Biochemist: The target is an acyl carrier protein from Pseudomonas fluorescens: MSGRGLMTRELIQKRVITVLGSHDKIPPEKLTLDSHFANDLGLNSLDVVEVMLAMEDEFGFEISDADAERLMCPSDIVQYIYDKEDIF

The starting binder is a nanobody, numbered sequentially along its chain: EVQLVESGGGLVQAGGSLRLSCAASGFTFPPLFMTWYRQAPGKEREWVAAILLSGSTEYADSVKGRFTISRDNSKNTVYLQMNSLKPEDTAVYYCNVLGRGSGVPLSDYWGQGTQVTVSS

Predicted complex (target, then binder):
């Protein structure tokens, strides 16, 4: 993704939602920034792993298992990515 | 084919109101993320407001309390109700839709823009 300037929270939100909206088990009409992956969107443990791997691919970094366990909804992922992009 | 049709721009006096519309068609699913951006002369395009398929909304601080984004999912149309308009709201307003057309991945689509001019 060379050539991108400073990534805003809004751009991160769009990319996160794009990745999630592409997942065949996520109902798009239930997808909000605060939808709990398991409780609201119905994802099992393997689905959540697939989501985290897709995020790594989209944003080009690895998410540790410890960090992934704390990311329960799209806004958690957005904040996590925002904090990483803000450092660099 | 995916199409975005914007309308509602124009010239208005400060303190007035306008309602922008963007009708989206050609998507295989209802658009997930519908957004308004604006770009004033000599400035970078800035985000204004967004609405998700679920109805969840976000606003830029500069427009909170004055602008309201809404959508009609049966028509795949997003609206921006702009009240208490100020000269600094003068810009070309762009509709952006995050969606999926036939045979393509989820992508961003942009309208051509509609001019909003607020005179003092």
């Amino acid at each position: 993704m060379s050539g991108r300037g400073l990534m805003t929270r809004e751009l991160i939100q769009k990319r996160v939602i794009t990745v999630l909206g592409s997942h065949d088990k996520i109902p798009p009409e239930k997808l909000t920034l605060d939808s709990h992956f398991a409780n609201d969107l119905g994802l099992n443990s393997l689905d959540v792993v697939e989501v985290m791997l897709a995020m790594e691919d989209e944003f080009g970094f690895e998410i540790s298992d410890a960090d992934a366990e704390r990311l329960m909804c799209p806004s958690d992922i957005v904040q996590y990515i925002y904090d990483k992009e803000d450092i660099f | 084919e995916v199409q975005l049709v914007e309308s509602g721009g124009g010239l208005v006096q400060a303190g007035g109101s306008l309602r922008l519309s963007c009708a989206a068609s050609g998507f295989t699913f209802p658009p997930l993320f519908m957004t308004w951006y604006r770009q004033a002369p000599g400035k970078e395009r800035e985000w204004v407001a967004a609405i998700l398929l679920s109805g969840s909304t976000e606003y830029a601080d500069s427009v909170k309390g004055r602008f309201t984004i809404s959508r009609d999912n049966s028509k795949n149309t997003v609206y921006l109700q702009m009240n208490s308009l100020k000269p600094e709201d003068t810009a070309v307003y762009y509709c952006n839709v995050l969606g999926r057309g036939s045979g393509v991945p989820l992508s961003d689509y942009w309208g051509q823009g509609t001019q909003v001019t607020v005179s003092s």

What is the site like?

Structural biologist: The target offers helical residues E10, Q13, K14, I17, T18, G21, S22 and P28 to K30, plus loop residues L31 to L33, a mix of polar and hydrophobic surface. All structures and outcomes here are computed, not measured. The starting nanobody, our first reference, has no reliable pose.

Biochemist: What does L32->E do in the binder's CDR1?

Structural biologist: It is predicted to bind worse. Neither version docks convincingly, so contacts cannot explain the difference.

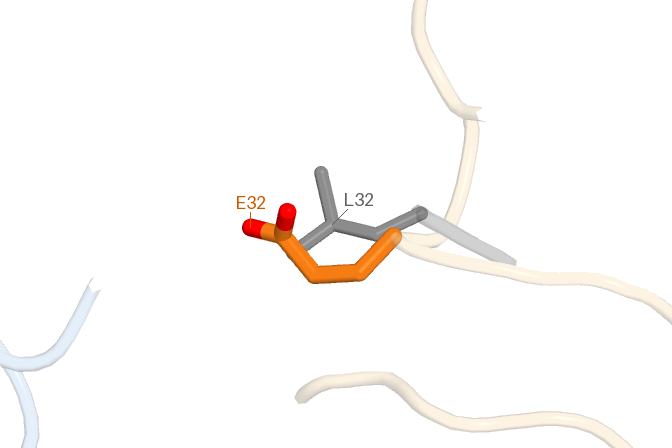
L32->E, with the old binder laid onto the new pose, old side chain gray and new orange; target residues, blue in close-ups, are too distant to draw. Throughout, dashed lines are the polar contacts of just the one model drawn; the text counts only contacts that most of the models share.

Biochemist: And F33->Y + E58->F, in CDR1 and CDR2?

Structural biologist: The pair is predicted to bind far better and becomes the reference. A credible pose emerges: Y33 hydrogen-bonds to target Q13 and lies against I17, while F58 meets target L33. Tyrosine adds a hydroxyl, and phenylalanine suits a hydrophobic neighbor better than glutamate, but their contributions aren't separated.

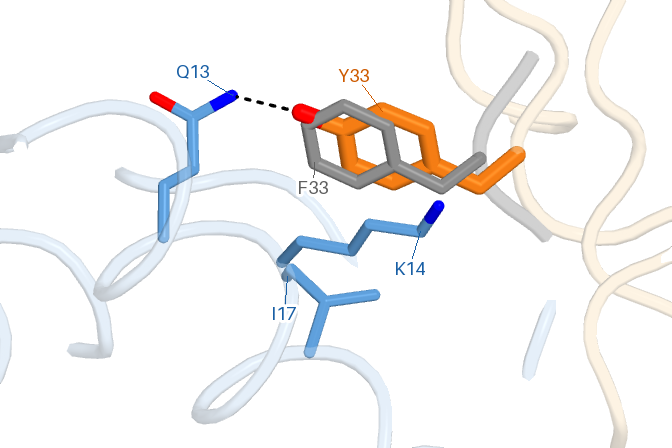
F33->Y with target Q13, K14 and I17.

Biochemist: What about Y33->M + L52->N?

Structural biologist: Predicted binding is far worse, with no dependable pose. Y33 and CDR2's L52 both covered target I17. Methionine lacks the hydroxyl that reached Q13, and asparagine is polar, so either could be responsible.

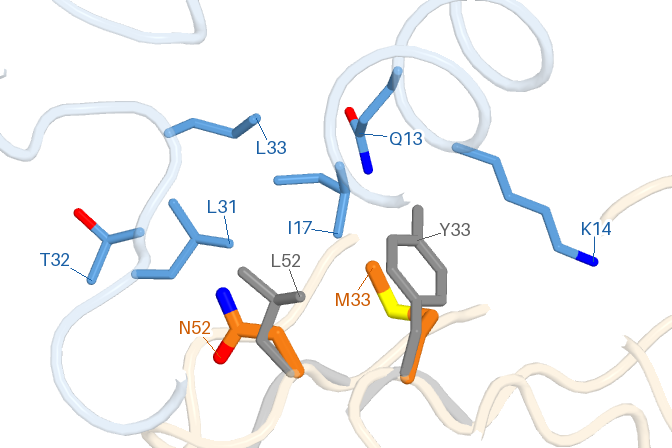
Y33->M + L52->N laid onto the earlier pose, with target Q13, I17 and L31.

Biochemist: F29->D + Y33->N, both in CDR1?

Structural biologist: This variant is predicted to bind far worse, and its placement becomes uncertain. The rings that rested on target P28 and I17, respectively, give way to short polar groups that probably cover less surface.

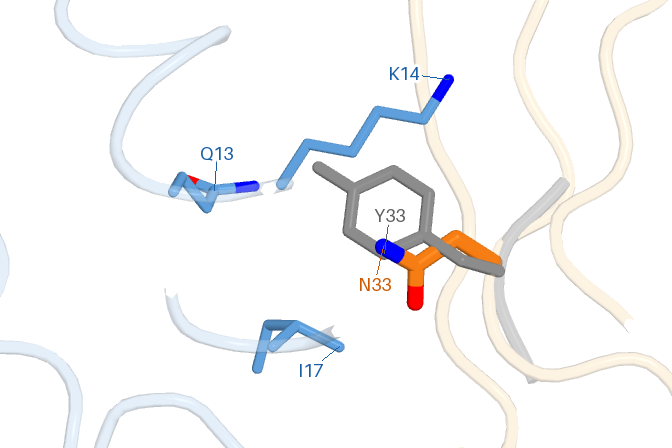
Y33->N laid onto the earlier pose, with target Q13, K14 and I17.

Biochemist: How does L52->Y + L98->Y fare?

Structural biologist: Far worse binding is predicted, without a settled pose. L52 touched target I17, and CDR3's L98 touched T18. Tyrosine may be too bulky at one or both positions.

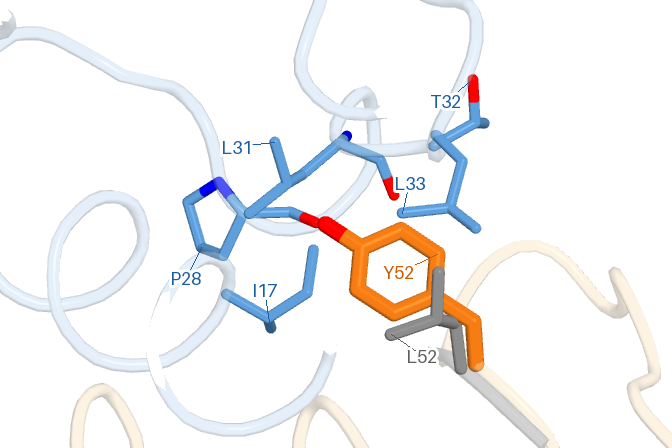
L52->Y laid onto the earlier pose, with target I17, P28 and L31 to L33.

Biochemist: Then L32->M + D108->Q?

Structural biologist: It is predicted to bind far worse, though it still docks. M32 keeps target P28 but exchanges I17 and L31 for G21. In CDR3, neutral Q108 merely touches target K14, where aspartate formed a salt bridge. A new hydrogen bond from binder Y37 to K14 apparently doesn't compensate.

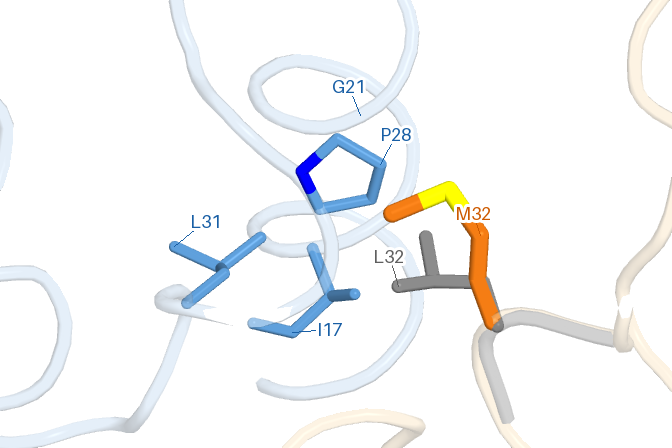
L32->M with target I17, G21, P28 and L31.

Biochemist: What happens with L52->A + S54->I in CDR2?

Structural biologist: The prediction is far worse binding and no trustworthy pose. Alanine has less reach than the leucine that met target I17. Isoleucine adds bulk and lacks the hydroxyl that bonded to target L31's backbone.

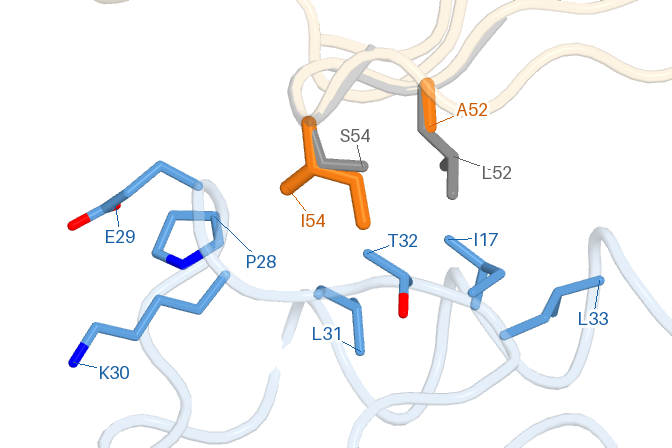
L52->A + S54->I laid onto the earlier pose, with target I17 and P28 to L33.

Biochemist: And L53->R + S54->K in that loop?

Structural biologist: Together they are predicted to bind far worse, leaving the pose unresolved. L53 lay against target P28 and E29, with S54 bonded to L31's backbone. Positive charges might seem suited to E29, but long side chains may crowd this spot, and target K30 is nearby.

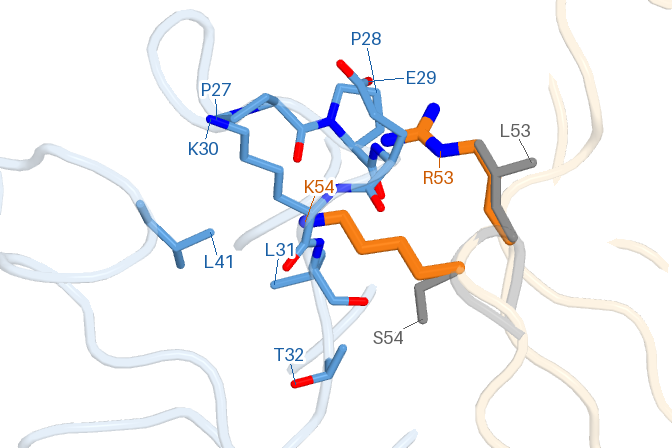
L53->R + S54->K laid onto the earlier pose, with target P28 to T32.

Biochemist: F58->L on its own?

Structural biologist: Leucine is predicted to bind worse. It still contacts target L33, so the partner is unchanged; the broader aromatic ring presumably covers it more fully.

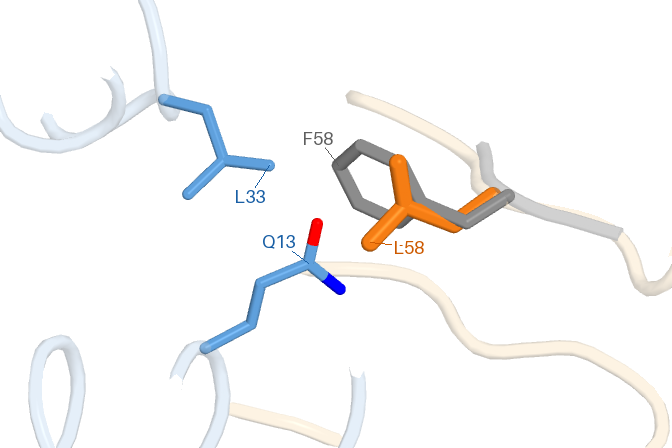
F58->L with target Q13 and L33.

Biochemist: What about L52->V?

Structural biologist: That one change is predicted to bind far worse, and no clear pose survives. Valine is hydrophobic too, but shorter and branched nearer the backbone. Leucine's shape therefore seems important here, beside target I17.

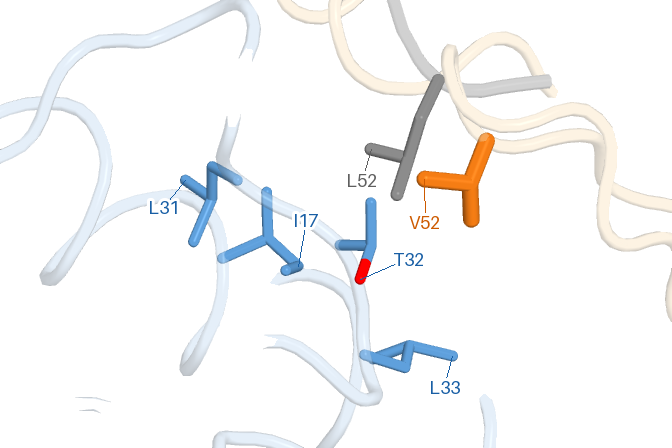
L52->V with target I17 and L31 to L33.

Biochemist: Y33->D + L53->M?

Structural biologist: Modelled binding is far worse, with no convincing placement. Aspartate removes the ring that met target I17 and may not reach Q13. Flexible methionine could also fit P28 and E29 less snugly than leucine.

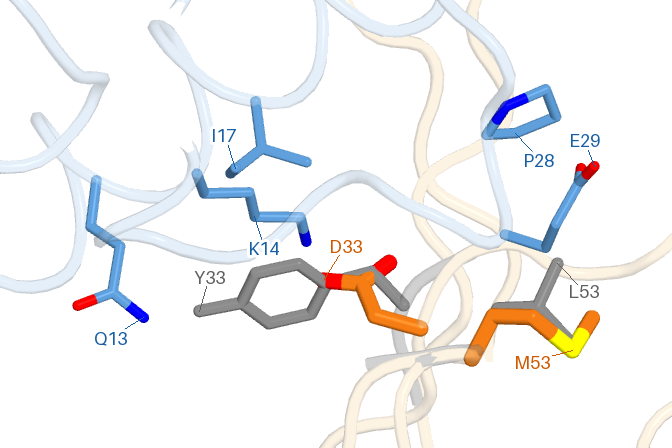
Y33->D + L53->M laid onto the earlier pose, with target Q13, I17, P28 and E29.

Biochemist: How about S54->A?

Structural biologist: Alanine is predicted to bind better, so it joins the reference. The hydrogen bond to target L31's backbone disappears, and A54 only grazes E29 through T32. The contacts don't explain the gain, though that bond may not have repaid the cost of stripping water from serine.

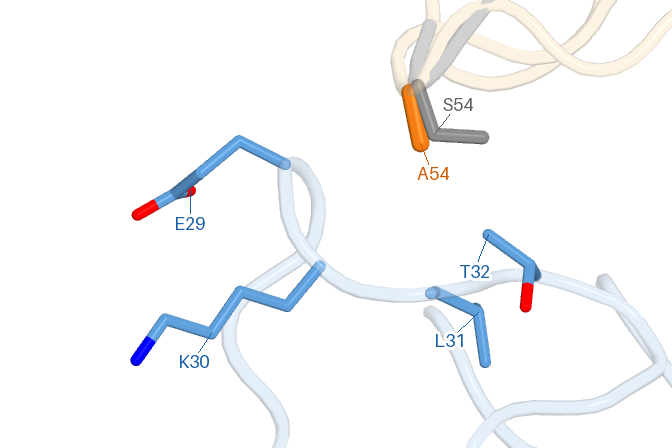
S54->A with target E29, K30, L31 and T32.

Biochemist: And next door, L53->A?

Structural biologist: Here the variant is predicted to bind far worse. A53 keeps target P28 but loses E29. Target I17 also gains contact with binder Y33 and loses it with L52, suggesting that leucine at 53 helps seat the loop.

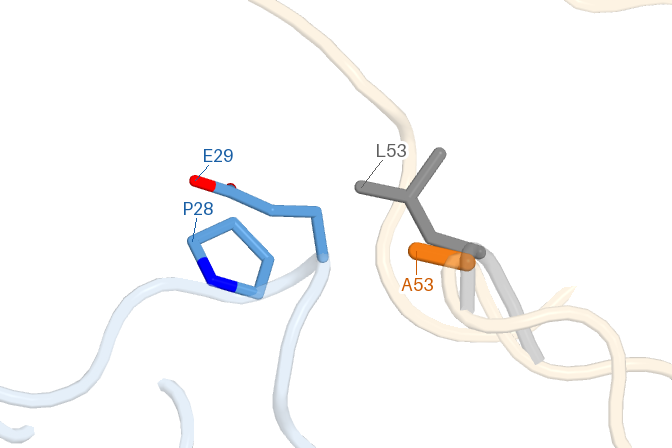
L53->A with target P28 and E29.

Biochemist: What of S56->L + R100->S, in CDR2 and CDR3?

Structural biologist: They are predicted to bind far worse and yield no reliable pose. S56 only brushed target T32, while R100 hydrogen-bonded to G21's backbone. Added bulk at 56 or lost reach at 100 could account for it.

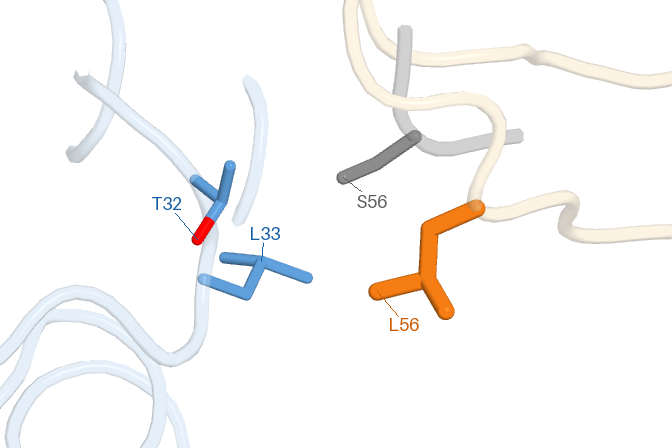
S56->L with target T32 and L33.

Biochemist: F29->G + L98->V?

Structural biologist: Better binding is predicted, and both changes enter the reference. G29 gives up target P28 and has no steady partner, while V98 keeps T18 and adds K14. Binder Y33 gains I17 contact, and L32 loses target L31. Compact valine may sit better against the helix, or glycine may relax CDR1; this round can't distinguish them.

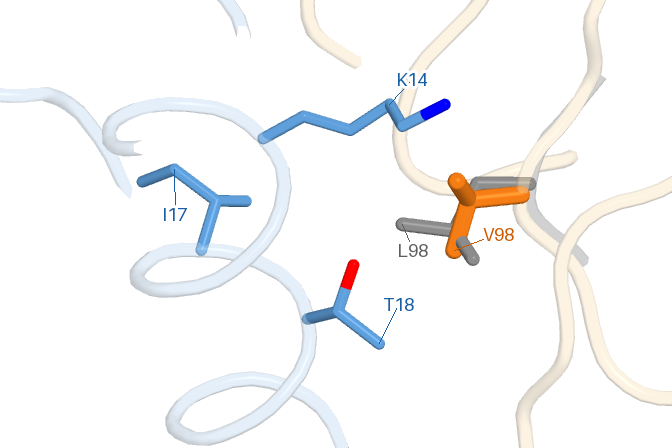
L98->V with target K14, I17 and T18.

Biochemist: What does Y33->M + L53->G give?

Structural biologist: It is predicted to bind far worse, with the docking unresolved. Y33 was bonding to target Q13 and lying across Q13, K14 and I17. Methionine cannot reproduce that bond, and glycine removes the side chain facing P28 and E29.

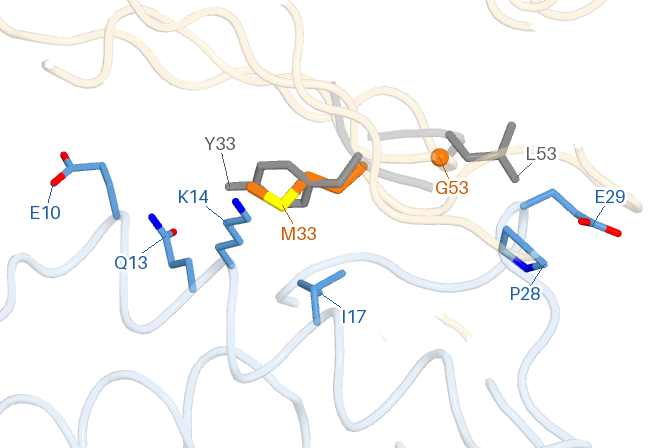
Y33->M + L53->G with target Q13, K14, I17, P28 and E29.

Biochemist: And Y33->E + R100->Y?

Structural biologist: Binding is computed to be far worse, with no credible pose. R100 only skims target G21 and S22 in this reference, so I suspect the loss of Y33's ring and Q13 bond, although tyrosine at 100 could also interfere.

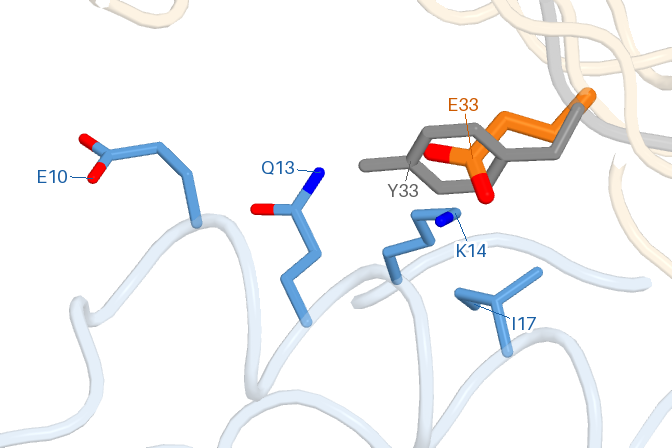
Y33->E with target E10, Q13, K14 and I17.

Biochemist: L32->Q + Y33->R?

Structural biologist: This pair is predicted to bind far worse and has no dependable placement. L32 touched target I17 and P28, and Y33 spanned Q13, K14 and I17. Polar replacements probably suit I17 poorly, and arginine may be repelled by K14.

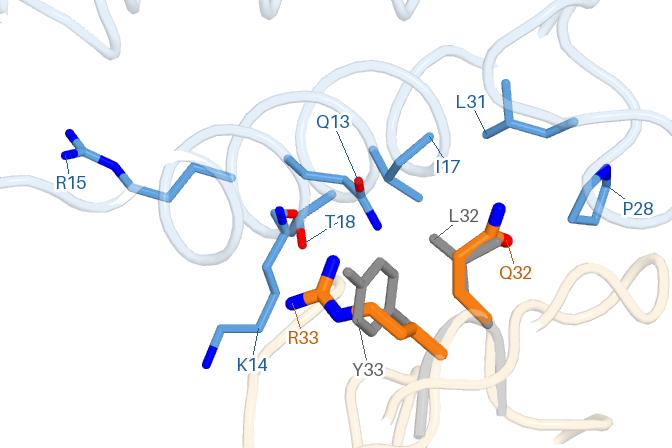
L32->Q + Y33->R laid onto the earlier pose, with target Q13, K14, I17 and P28.

Biochemist: Which design comes out best overall?

Structural biologist: The one carrying F29->G + F33->Y + S54->A + E58->F + L98->V. It has a confident modelled interface and is predicted to bind far better than the start.

Its sequence is: EVQLVESGGGLVQAGGSLRLSCAASGFTGPPLYMTWYRQAPGKEREWVAAILLAGSTFYADSVKGRFTISRDNSKNTVYLQMNSLKPEDTAVYYCNVVGRGSGVPLSDYWGQGTQVTVSS

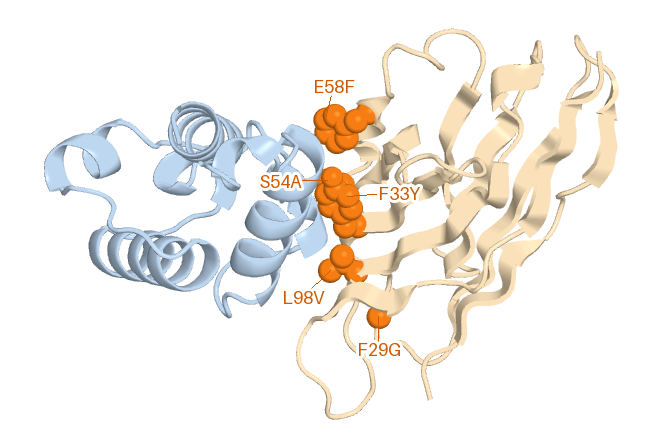
The final complex, target pale blue and binder pale orange, with side chains that differ from the start as orange spheres.

Biochemist: So what does this target want from a binder?

Structural biologist: The predictions favor closely fitted hydrophobic contacts with a few polar anchors. On the binder, keep tyrosine at 33 for target Q13, K14 and I17, and an aromatic ring at 58 for Q13 and L33. Leucines suit 32, against I17 and P28; 52, now against T32; and 53, against P28 and E29. Target K14 takes a salt bridge from binder D108 and a hydrogen bond from N96. Binder V98 covers K14 and T18, L106 covers T18, G21 and S22, and framework W47 meets E10, though 47, 96 and 106 are never varied.

Keep 54 small, with alanine favored over serine, and avoid shortening 52, 53 or 58. Replacing Y33, neutralizing D108 and adding bulk at 54, 56 or 98 also look unfavorable, but those warnings rest on paired changes.